The surface this binder covers on its target, a bacterial NADAR domain-containing protein, is made mostly of helices, with a strand and loops at its edge. It mixes aliphatic and aromatic side chains with some polar and charged ones.

The target sequence: MRRIGNITAFFGAADVLSNWHPCHFTYHEVAFTSTEQFMMYAKAMLFDDHDTASKILAASLPREQKRLGRAVRGFDNASWERCRESIMFVGCREKFRQNAELAAVLRDTGSSVLVEASPYDRIWGVGLGETDPRLADSSNWQGLNLLGKTLMRVRDVLFPQ

The starting binder, a nanobody: EVQLQESGGGLVQAGGSLRLSCAASGSFLPLYRSGWYRQAPGKQREVVAVISPVLNINYVDSVKGRFTISRDNAKNTVYLQMNSLKPEDTAVYYCNVKDLLAITKSEWGKGTLVTVSS

Predicted complex (target, then binder):
């Protein structure tokens, strides 16, 4: 993680805030090994693709979980867009609620604006890499930063002021 | 955990309208299949309307064209608009939700009474 004024930028699976960071959490008796696995499992269940949902739970690597999520049958992008932020919130909330050492990292970001500094992801990230000087001013961002926004909401719920 | 609170029931004359609301606490509606059920005195509980997270909607034939189910994700609420009410619609109406990720869990409201007089 890198602090830039009031911004905390993160990227990559080694970073606690990343969806690919290894963890363990449960939701209604189902166990997950990353937020990526949760997101792809929920996607498969949303479109009633139970075969793909089972394969996602059996996959240990986020790369394979993502590949399986791209193969979900019956996928409709409009429906996914309506649900994906709520799904991400639940996954991130449970990841940090159930893992105190990871929660401490999230808490210690204080009130800073959280940014996924991905040069390639313009939905969950900002479309700018970690070393890009344009990160400092949100008017330069080239993505929605939905993961950063979701993490800030989870931070507020878990550590209310 | 999900807690459900129904409202909007009451006494209405035939031909009238009511709007039922089901407010869910502690849940995200995109993760729930939601529905309205009803139970008339001396009868089994029957499905009235269901709505999936992807907005697939089904009605029992007896209410098609008169009842409309909808959802408001911002308010975490499911609605049943009931128009052209008939005495045979008299029942206790129950809200039900089933989390898509909790295979065996289903949550029920306590019910709201709808009485349609002739």
């Amino acid at each position: 993680m890198r602090r830039i004024g009031n911004i905390t930028a993160f990227f990559g699976a080694a970073d606690v805030l990343s969806n690919w960071h290894p963890c363990h959490f449960t939701y209604h008796e189902v166990a997950f090994t990353s937020t990526e696995q949760f997101m792809m499992y929920a996607k498969a269940m949303l479109f009633d693709d139970h075969d793909t949902a089972s394969k996602i739970l059996a996959a240990s690597l986020p790369r394979e979980q993502k590949r399986l999520g791209r193969a979900v049958r019956g996928f409709d992008n409009a429906s996914w867009e309506r649900c994906r932020e709520s799904i991400m919130f639940v996954g991130c909330r449970e990841k940090f609620r159930q893992n105190a050492e990871l929660a401490a990292v999230l808490r210690d970001t204080g009130s800073s604006v959280l940014v996924e500094a991905s040069p390639y992801d313009r939905i969950w990230g900002v479309g700018l890499g970690e070393t890009d000087p344009r990160l400092a001013d949100s008017s330069n961002w080239q993505g929605l930063n939905l993961l950063g926004k979701t993490l800030m909401r989870v931070r507020d719920v878990l550590f209310p002021q | 955990e999900v807690q459900l609170q129904e409202s909007g029931g009451g006494l209405v004359q035939a031909g009238g309208s009511l709007r039922l609301s089901c407010a869910a606490s502690g849940s995200f509606l995109p993760l729930y299949r939601s529905g309205w059920y009803r139970q008339a005195p001396g009868k089994q509980r029957e499905v009235v309307a269901v709505i999936s997270p992807v907005l697939n909607i089904n009605y029992v034939d007896s209410v098609k064209g008169r009842f409309t189910i909808s959802r408001d994700n911002a308010k975490n609420t499911v609605y049943l608009q009931m128009n052209s009410l008939k005495p045979e619609d008299t029942a206790v109406y129950y809200c039900n939700v089933k989390d898509l990720l909790a295979i065996t869990k289903s949550e029920w409201g306590k019910g709201t009474l709808v009485t349609v007089s002739s």

Residues are numbered sequentially along each chain, not by an antibody scheme. All structures here are models, and every verdict on binding is a prediction drawn from them, not a measurement.

At the start, the binder's CDR1 rests on the target helix running from Ser79 to Val90. Its CDR2 meets target Leu46, Phe47 and Ser79, while CDR3 reaches from target Tyr27 and His28 across to Leu46. Each mutant is made from the best design so far and compared with it.

## Mutant 1: V54M and L55F

Think of V54M with L55F as a large downgrade to predicted binding. In CDR2, binder Val54 sits against target Leu46, Phe47 and Ser79, and Leu55 only grazes target Arg82. Both replacements are hydrophobic but larger. The mutant cannot be placed reliably on the target, so crowding is only a guess, and neither mutation can be singled out.

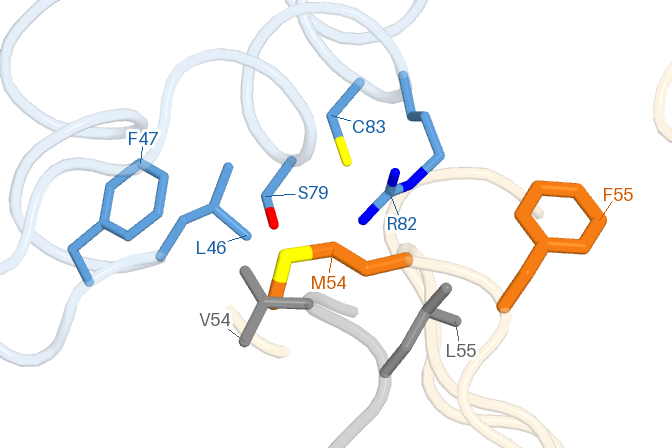
V54M and L55F near target Leu46, Phe47, Ser79 and Arg82, with old side chains in gray, new ones in orange and target residues in blue. The close-ups each come from a single predicted structure, whose polar contacts are dashed; some don't hold up in repeat predictions, and the text doesn't count them.

## Mutant 2: V54P and L100S

With V54P and L100S, predicted binding deteriorates sharply. Binder Val54 and CDR3's Leu100 both lean on target Leu46 in the starting design. Proline constrains the backbone, and serine offers little nonpolar surface, so either could undermine that packing. The model settles on no dependable arrangement that would tell them apart.

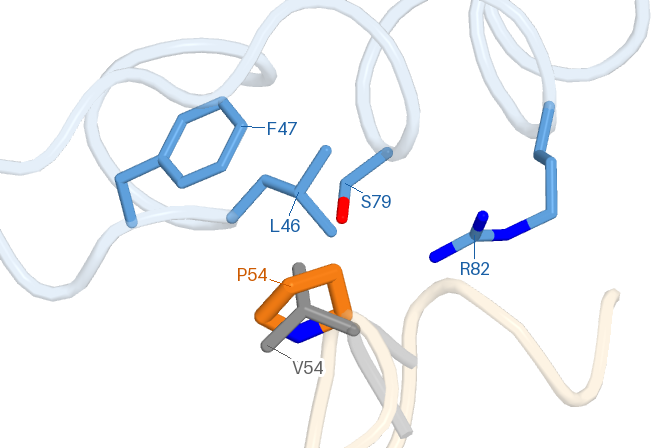
V54P, with the mutant laid onto the earlier design's pose, beside target Leu46, Phe47, Ser79 and Arg82.

## Mutant 3: F28L and D99E

The binder with F28L and D99E is expected to bind more avidly than the best design so far. In CDR1, Leu28 touches target Val90, as the phenylalanine did. In CDR3, Glu99 keeps the aspartate's hydrogen bond and packing with target Tyr27, but no longer packs against His28. The salt bridge between binder Arg33 and target Asp48 also disappears.

These contacts do not explain the gain, though a smaller hydrophobe or a longer acid may simply fit more comfortably. Both mutations are carried forward.

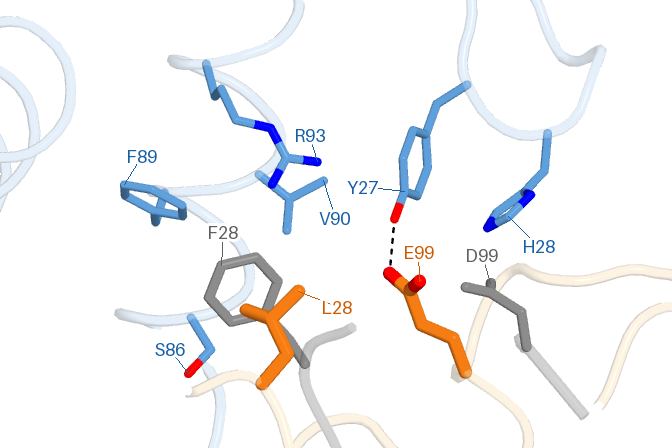
F28L and D99E with target Tyr27, His28, Phe89 and Val90.

## Mutant 4: P30I and A102G

Following P30I and A102G, predicted binding is greatly reduced. In the best design so far, binder Pro30 just brushes target Arg82, Cys83 and Ser86, and Ala102 rests on target His28. Losing the proline ring could loosen CDR1, while glycine removes a methyl group and makes CDR3 more flexible. With no trustworthy placement for the mutant, both explanations remain tentative.

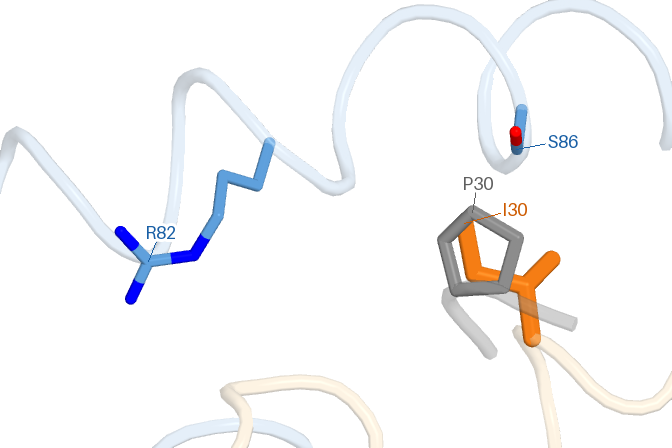
P30I beside target Arg82 and Ser86.

## Mutant 5: V54R

Predicted affinity after V54R stands above that of the best design so far. Binder Arg54 retains the valine's packing against target Leu46, Phe47 and Ser79 and adds a salt bridge to target Asp48.

Arginine has a nonpolar stem and a charged tip, which probably suits a hydrophobic patch with an acid at its rim. As the only mutation, it earns the credit, and it joins Leu28 and Glu99 in the best design so far.

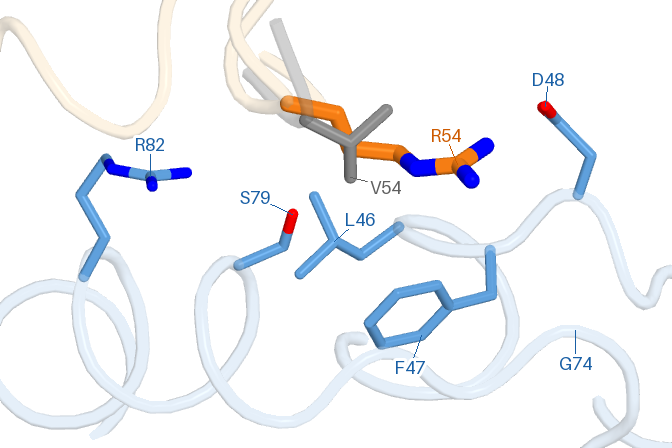
V54R among target Leu46, Phe47, Asp48 and Ser79.

## Mutant 6: R54Y

The binder is altered by R54Y, and its predicted grip is greatly loosened. Tyrosine cannot reproduce the salt bridge from binder Arg54 to target Asp48, and the mutant finds no convincing position on the target. Valine managed without that charge, so the rigid ring may also fit poorly beside target Leu46 and Phe47.

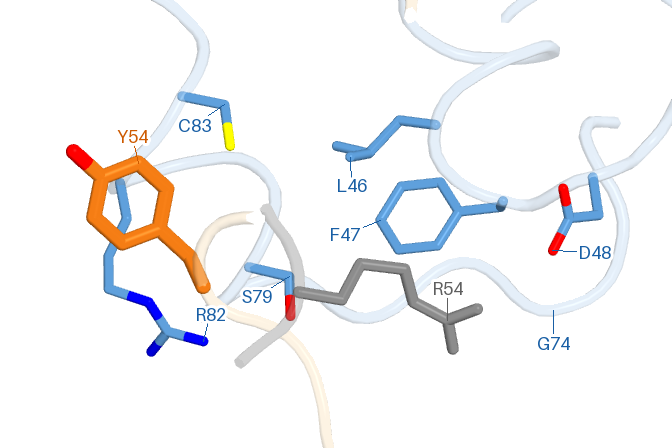
R54Y near target Leu46, Phe47, Asp48 and Ser79.

## Mutant 7: R54K and L100P

Think of R54K with L100P as a major setback for predicted binding. Lysine keeps the positive charge that binder Arg54 presents to target Asp48, but with a shorter reach. Proline replaces the leucine lying on target Leu46 and may distort CDR3. The modelled complex is too uncertain to interpret, and this pair cannot tell us whether lysine alone would serve.

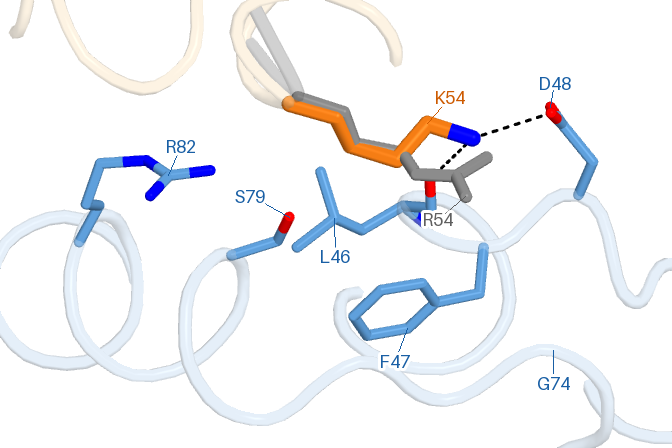
R54K near target Leu46, Phe47, Asp48 and Ser79.

## Mutant 8: R54D

With R54D, predicted binding falls far below that of the best design so far. Binder Asp54 gives up target Leu46, Phe47 and Asp48. It instead packs and hydrogen-bonds with target Ser79, and engages target Arg82 through a salt bridge and a backbone hydrogen bond. Elsewhere, binder Leu28 loses target Val90, and binder Leu55 loses its packing on Arg82.

A new salt bridge does not guarantee progress. Here it apparently cannot repay the lost hydrophobic packing and the pairing with Asp48.

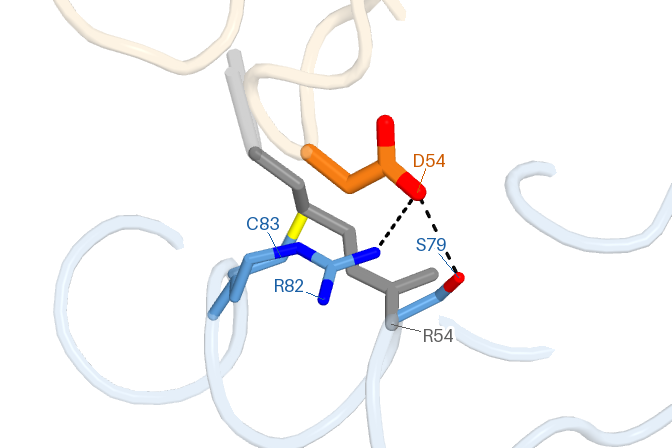
R54D, with the old binder laid onto the new pose, beside target Ser79, Arg82 and Cys83.

## Mutant 9: P30N and R54T

The binder with P30N and R54T should, by prediction, bind less avidly than the best design so far. Where the proline made only glancing contact, binder Asn30 hydrogen-bonds to target Ser86 and the backbone of Arg82. Binder Thr54 keeps the packing with target Leu46, Phe47 and Ser79 but has no salt bridge to Asp48. Binder Pro53 gains packing against target Leu46, while Leu28 leaves target Val90.

The lost charge pair plausibly outweighs the new hydrogen bonds, although this mutant does not separate their effects.

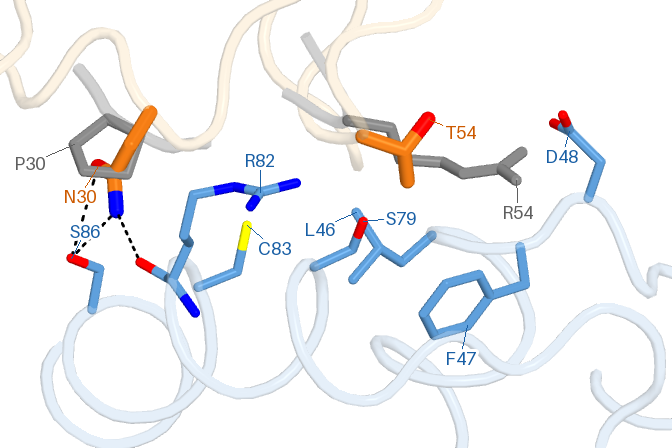
P30N and R54T with target Leu46, Phe47, Asp48, Arg82 and Ser86.

## Mutant 10: L28F

Following L28F, predicted binding is reduced. The restored phenylalanine lies against target Phe89, whereas binder Leu28 touched Val90. Binder Arg54 gains a backbone hydrogen bond to target Arg82, so the contacts offer no clear reason for the decline. The reversal does isolate position 28: in this background, leucine is favored over the aromatic ring.

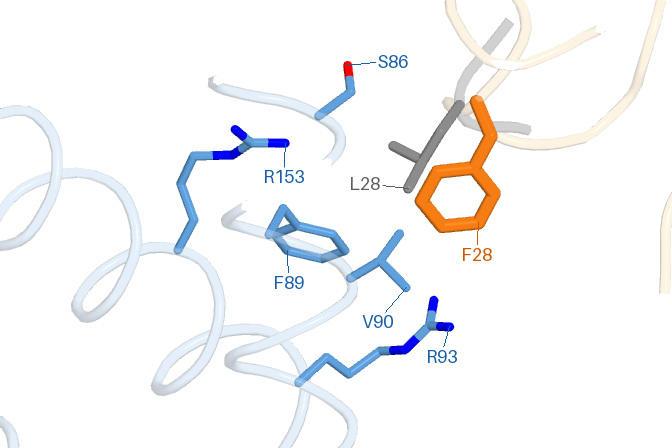
L28F near target Ser86, Phe89 and Val90.

## Mutant 11: L31A and L101I

Predicted affinity after L31A and L101I stands far below that of the best design so far. In CDR1, binder Leu31 fits against target Cys83, Ser86 and Ile87. In CDR3, Leu101 nestles among target Tyr27, Phe38, Tyr41, Ala42 and Met45.

Alanine removes most of the first side chain, and isoleucine moves the branch of the second closer to the backbone. Either could spoil a close fit, but no credible binding geometry emerges to show which does.

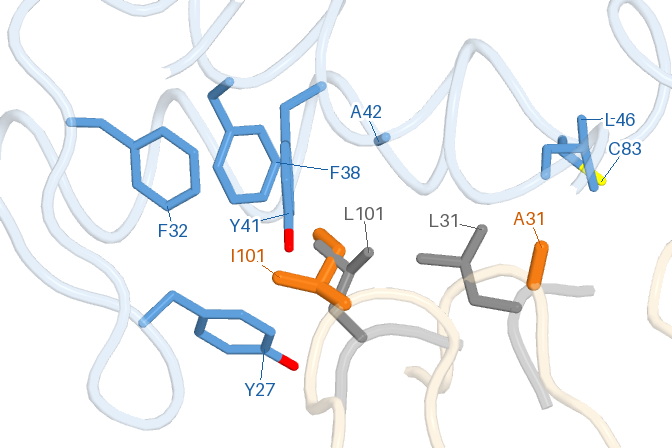
L31A and L101I with target Tyr27, Phe38, Tyr41, Ala42 and Cys83.

## Mutant 12: P30N and P53V

The binder is altered by P30N and P53V, and its predicted grip is tightened. Binder Asn30 again replaces the proline's faint contact with hydrogen bonds to target Ser86 and the Arg82 backbone. Binder Val53 packs against target Leu46, which Pro53 only skimmed. Binder Arg54 adds a backbone hydrogen bond to target Arg82, while Leu28 loses target Val90.

An amide suits the polar groups on the helix, and valine suits the leucine. Asn30 also appeared in mutant 9, where Arg54 was missing, so its own contribution remains unresolved. Both mutations are carried forward.

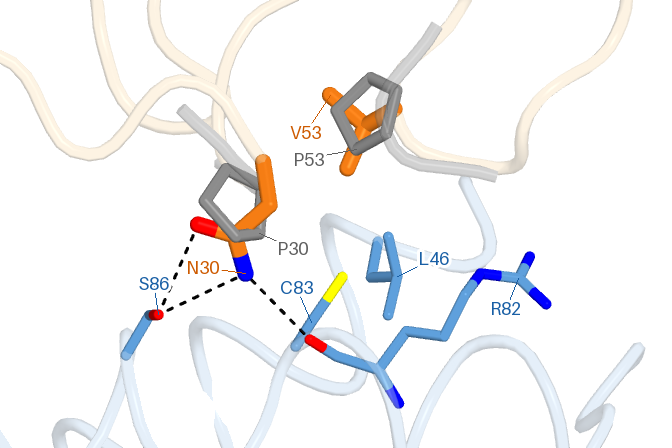
P30N and P53V with target Leu46, Arg82, Cys83 and Ser86.

## Mutant 13: R54T and L55E

Think of R54T with L55E as a downgrade to predicted binding. Binder Thr54 still touches target Leu46 and Ser79. It lacks the arginine's packing with Phe47, its salt bridge to Asp48 and its hydrogen bonds with Leu46 and Arg82. Binder Glu55 keeps the leucine's packing on target Arg82 and adds a salt bridge there.

As in mutant 9, new polar contacts seem unable to make up for Arg54. The effect of L55E alone is unknown.

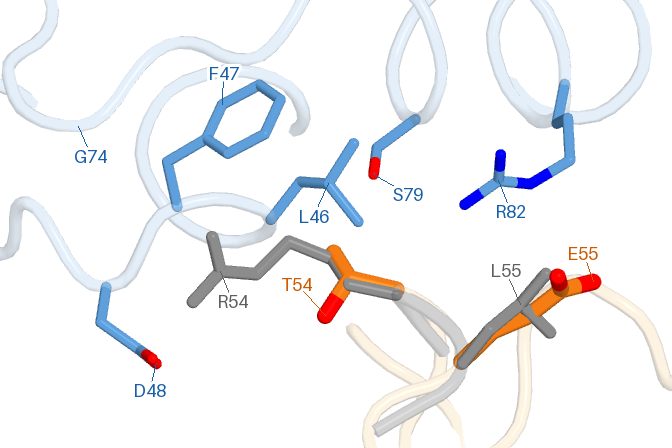
R54T and L55E with target Leu46, Phe47, Asp48, Ser79 and Arg82.

## Mutant 14: L31M

With L31M, predicted binding deteriorates steeply. Binder Leu31 packed against target Cys83, Ser86 and Ile87, but Met31 makes no lasting contact. The neighboring contacts rearrange: binder Leu29 moves onto target Ser86 and Ile87, and binder Tyr32 meets target Leu46. Binder Leu28 loses its contact with target Phe89, and Asn30 loses its hydrogen bonds.

Methionine is hydrophobic too, so leucine's branched shape appears to be what seats CDR1 on this helix.

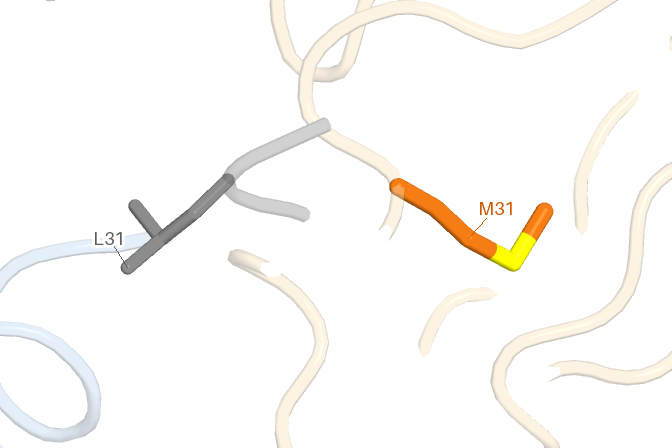
L31M, with the old binder laid onto the new pose and no target residue close enough to be drawn.

## Mutant 15: L100S and L101M

The binder with L100S and L101M is expected to bind far less avidly than the best design so far. Binder Leu100 covered target Met45 and Leu46, which Ser100 hardly reaches. Binder Met101 keeps the leucine's contacts with target Tyr27, Phe38, Tyr41 and Ala42 but loses Met45. Thinner hydrophobic packing is the likely cause, though each mutation's share is unclear.

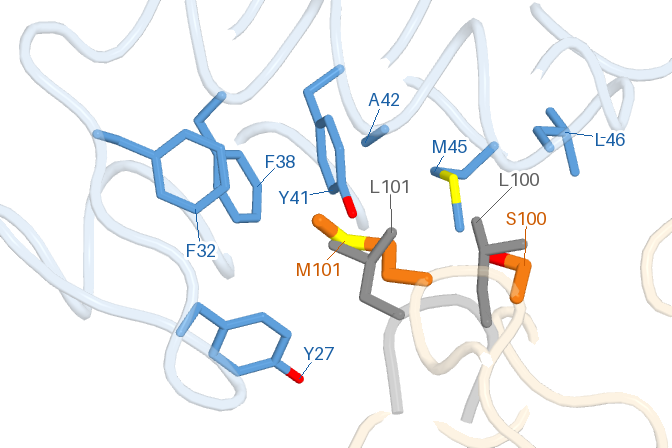
L100S and L101M with target Tyr27, Phe38, Tyr41, Ala42, Met45 and Leu46.

## What the predictions favor

The best design overall is mutant 12, which carries F28L, P30N, P53V, V54R and D99E. Its interface is modelled with confidence, and it is predicted to bind far better than the starting nanobody.

Its sequence: EVQLQESGGGLVQAGGSLRLSCAASGSLLNLYRSGWYRQAPGKQREVVAVISVRLNINYVDSVKGRFTISRDNAKNTVYLQMNSLKPEDTAVYYCNVKELLAITKSEWGKGTLVTVSS

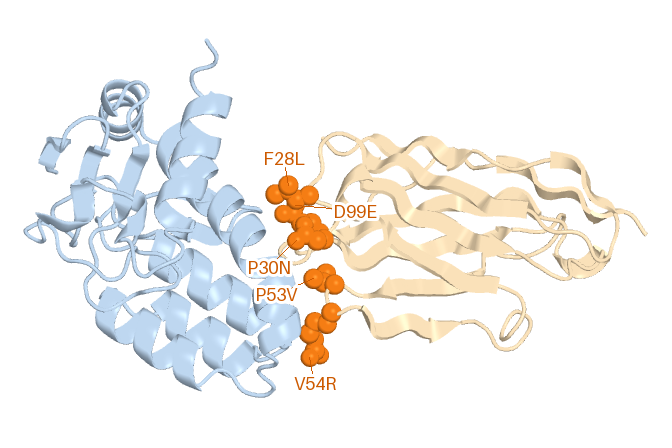
The whole final complex, with the target in pale blue, the binder in pale orange and the side chains that differ from the start as orange spheres.

The predictions favor arginine at binder position 54, where it packs along target Leu46, Phe47 and Ser79 and reaches Asp48. They favor leucine at 31, against target Cys83, Ser86 and Ile87, and leucine over phenylalanine at 28, beside target Ser86 and Phe89.

The other preferences rest on paired mutations and are less certain. Binder Leu101 fills the largely aromatic pocket around target Tyr27, Phe38 and Tyr41, while Leu100 and Val53 cover target Leu46. Around these hydrophobic contacts, binder Asn30 hydrogen-bonds to target Ser86 and the Arg82 backbone, and Glu99 to target Tyr27 and His28.

The predictions argue against tyrosine or aspartate at 54, methionine at 31, and giving up Arg54 for polar contacts elsewhere. Every mutant that changed Leu100 or Leu101 also fared much worse, so even conservative replacements there call for caution.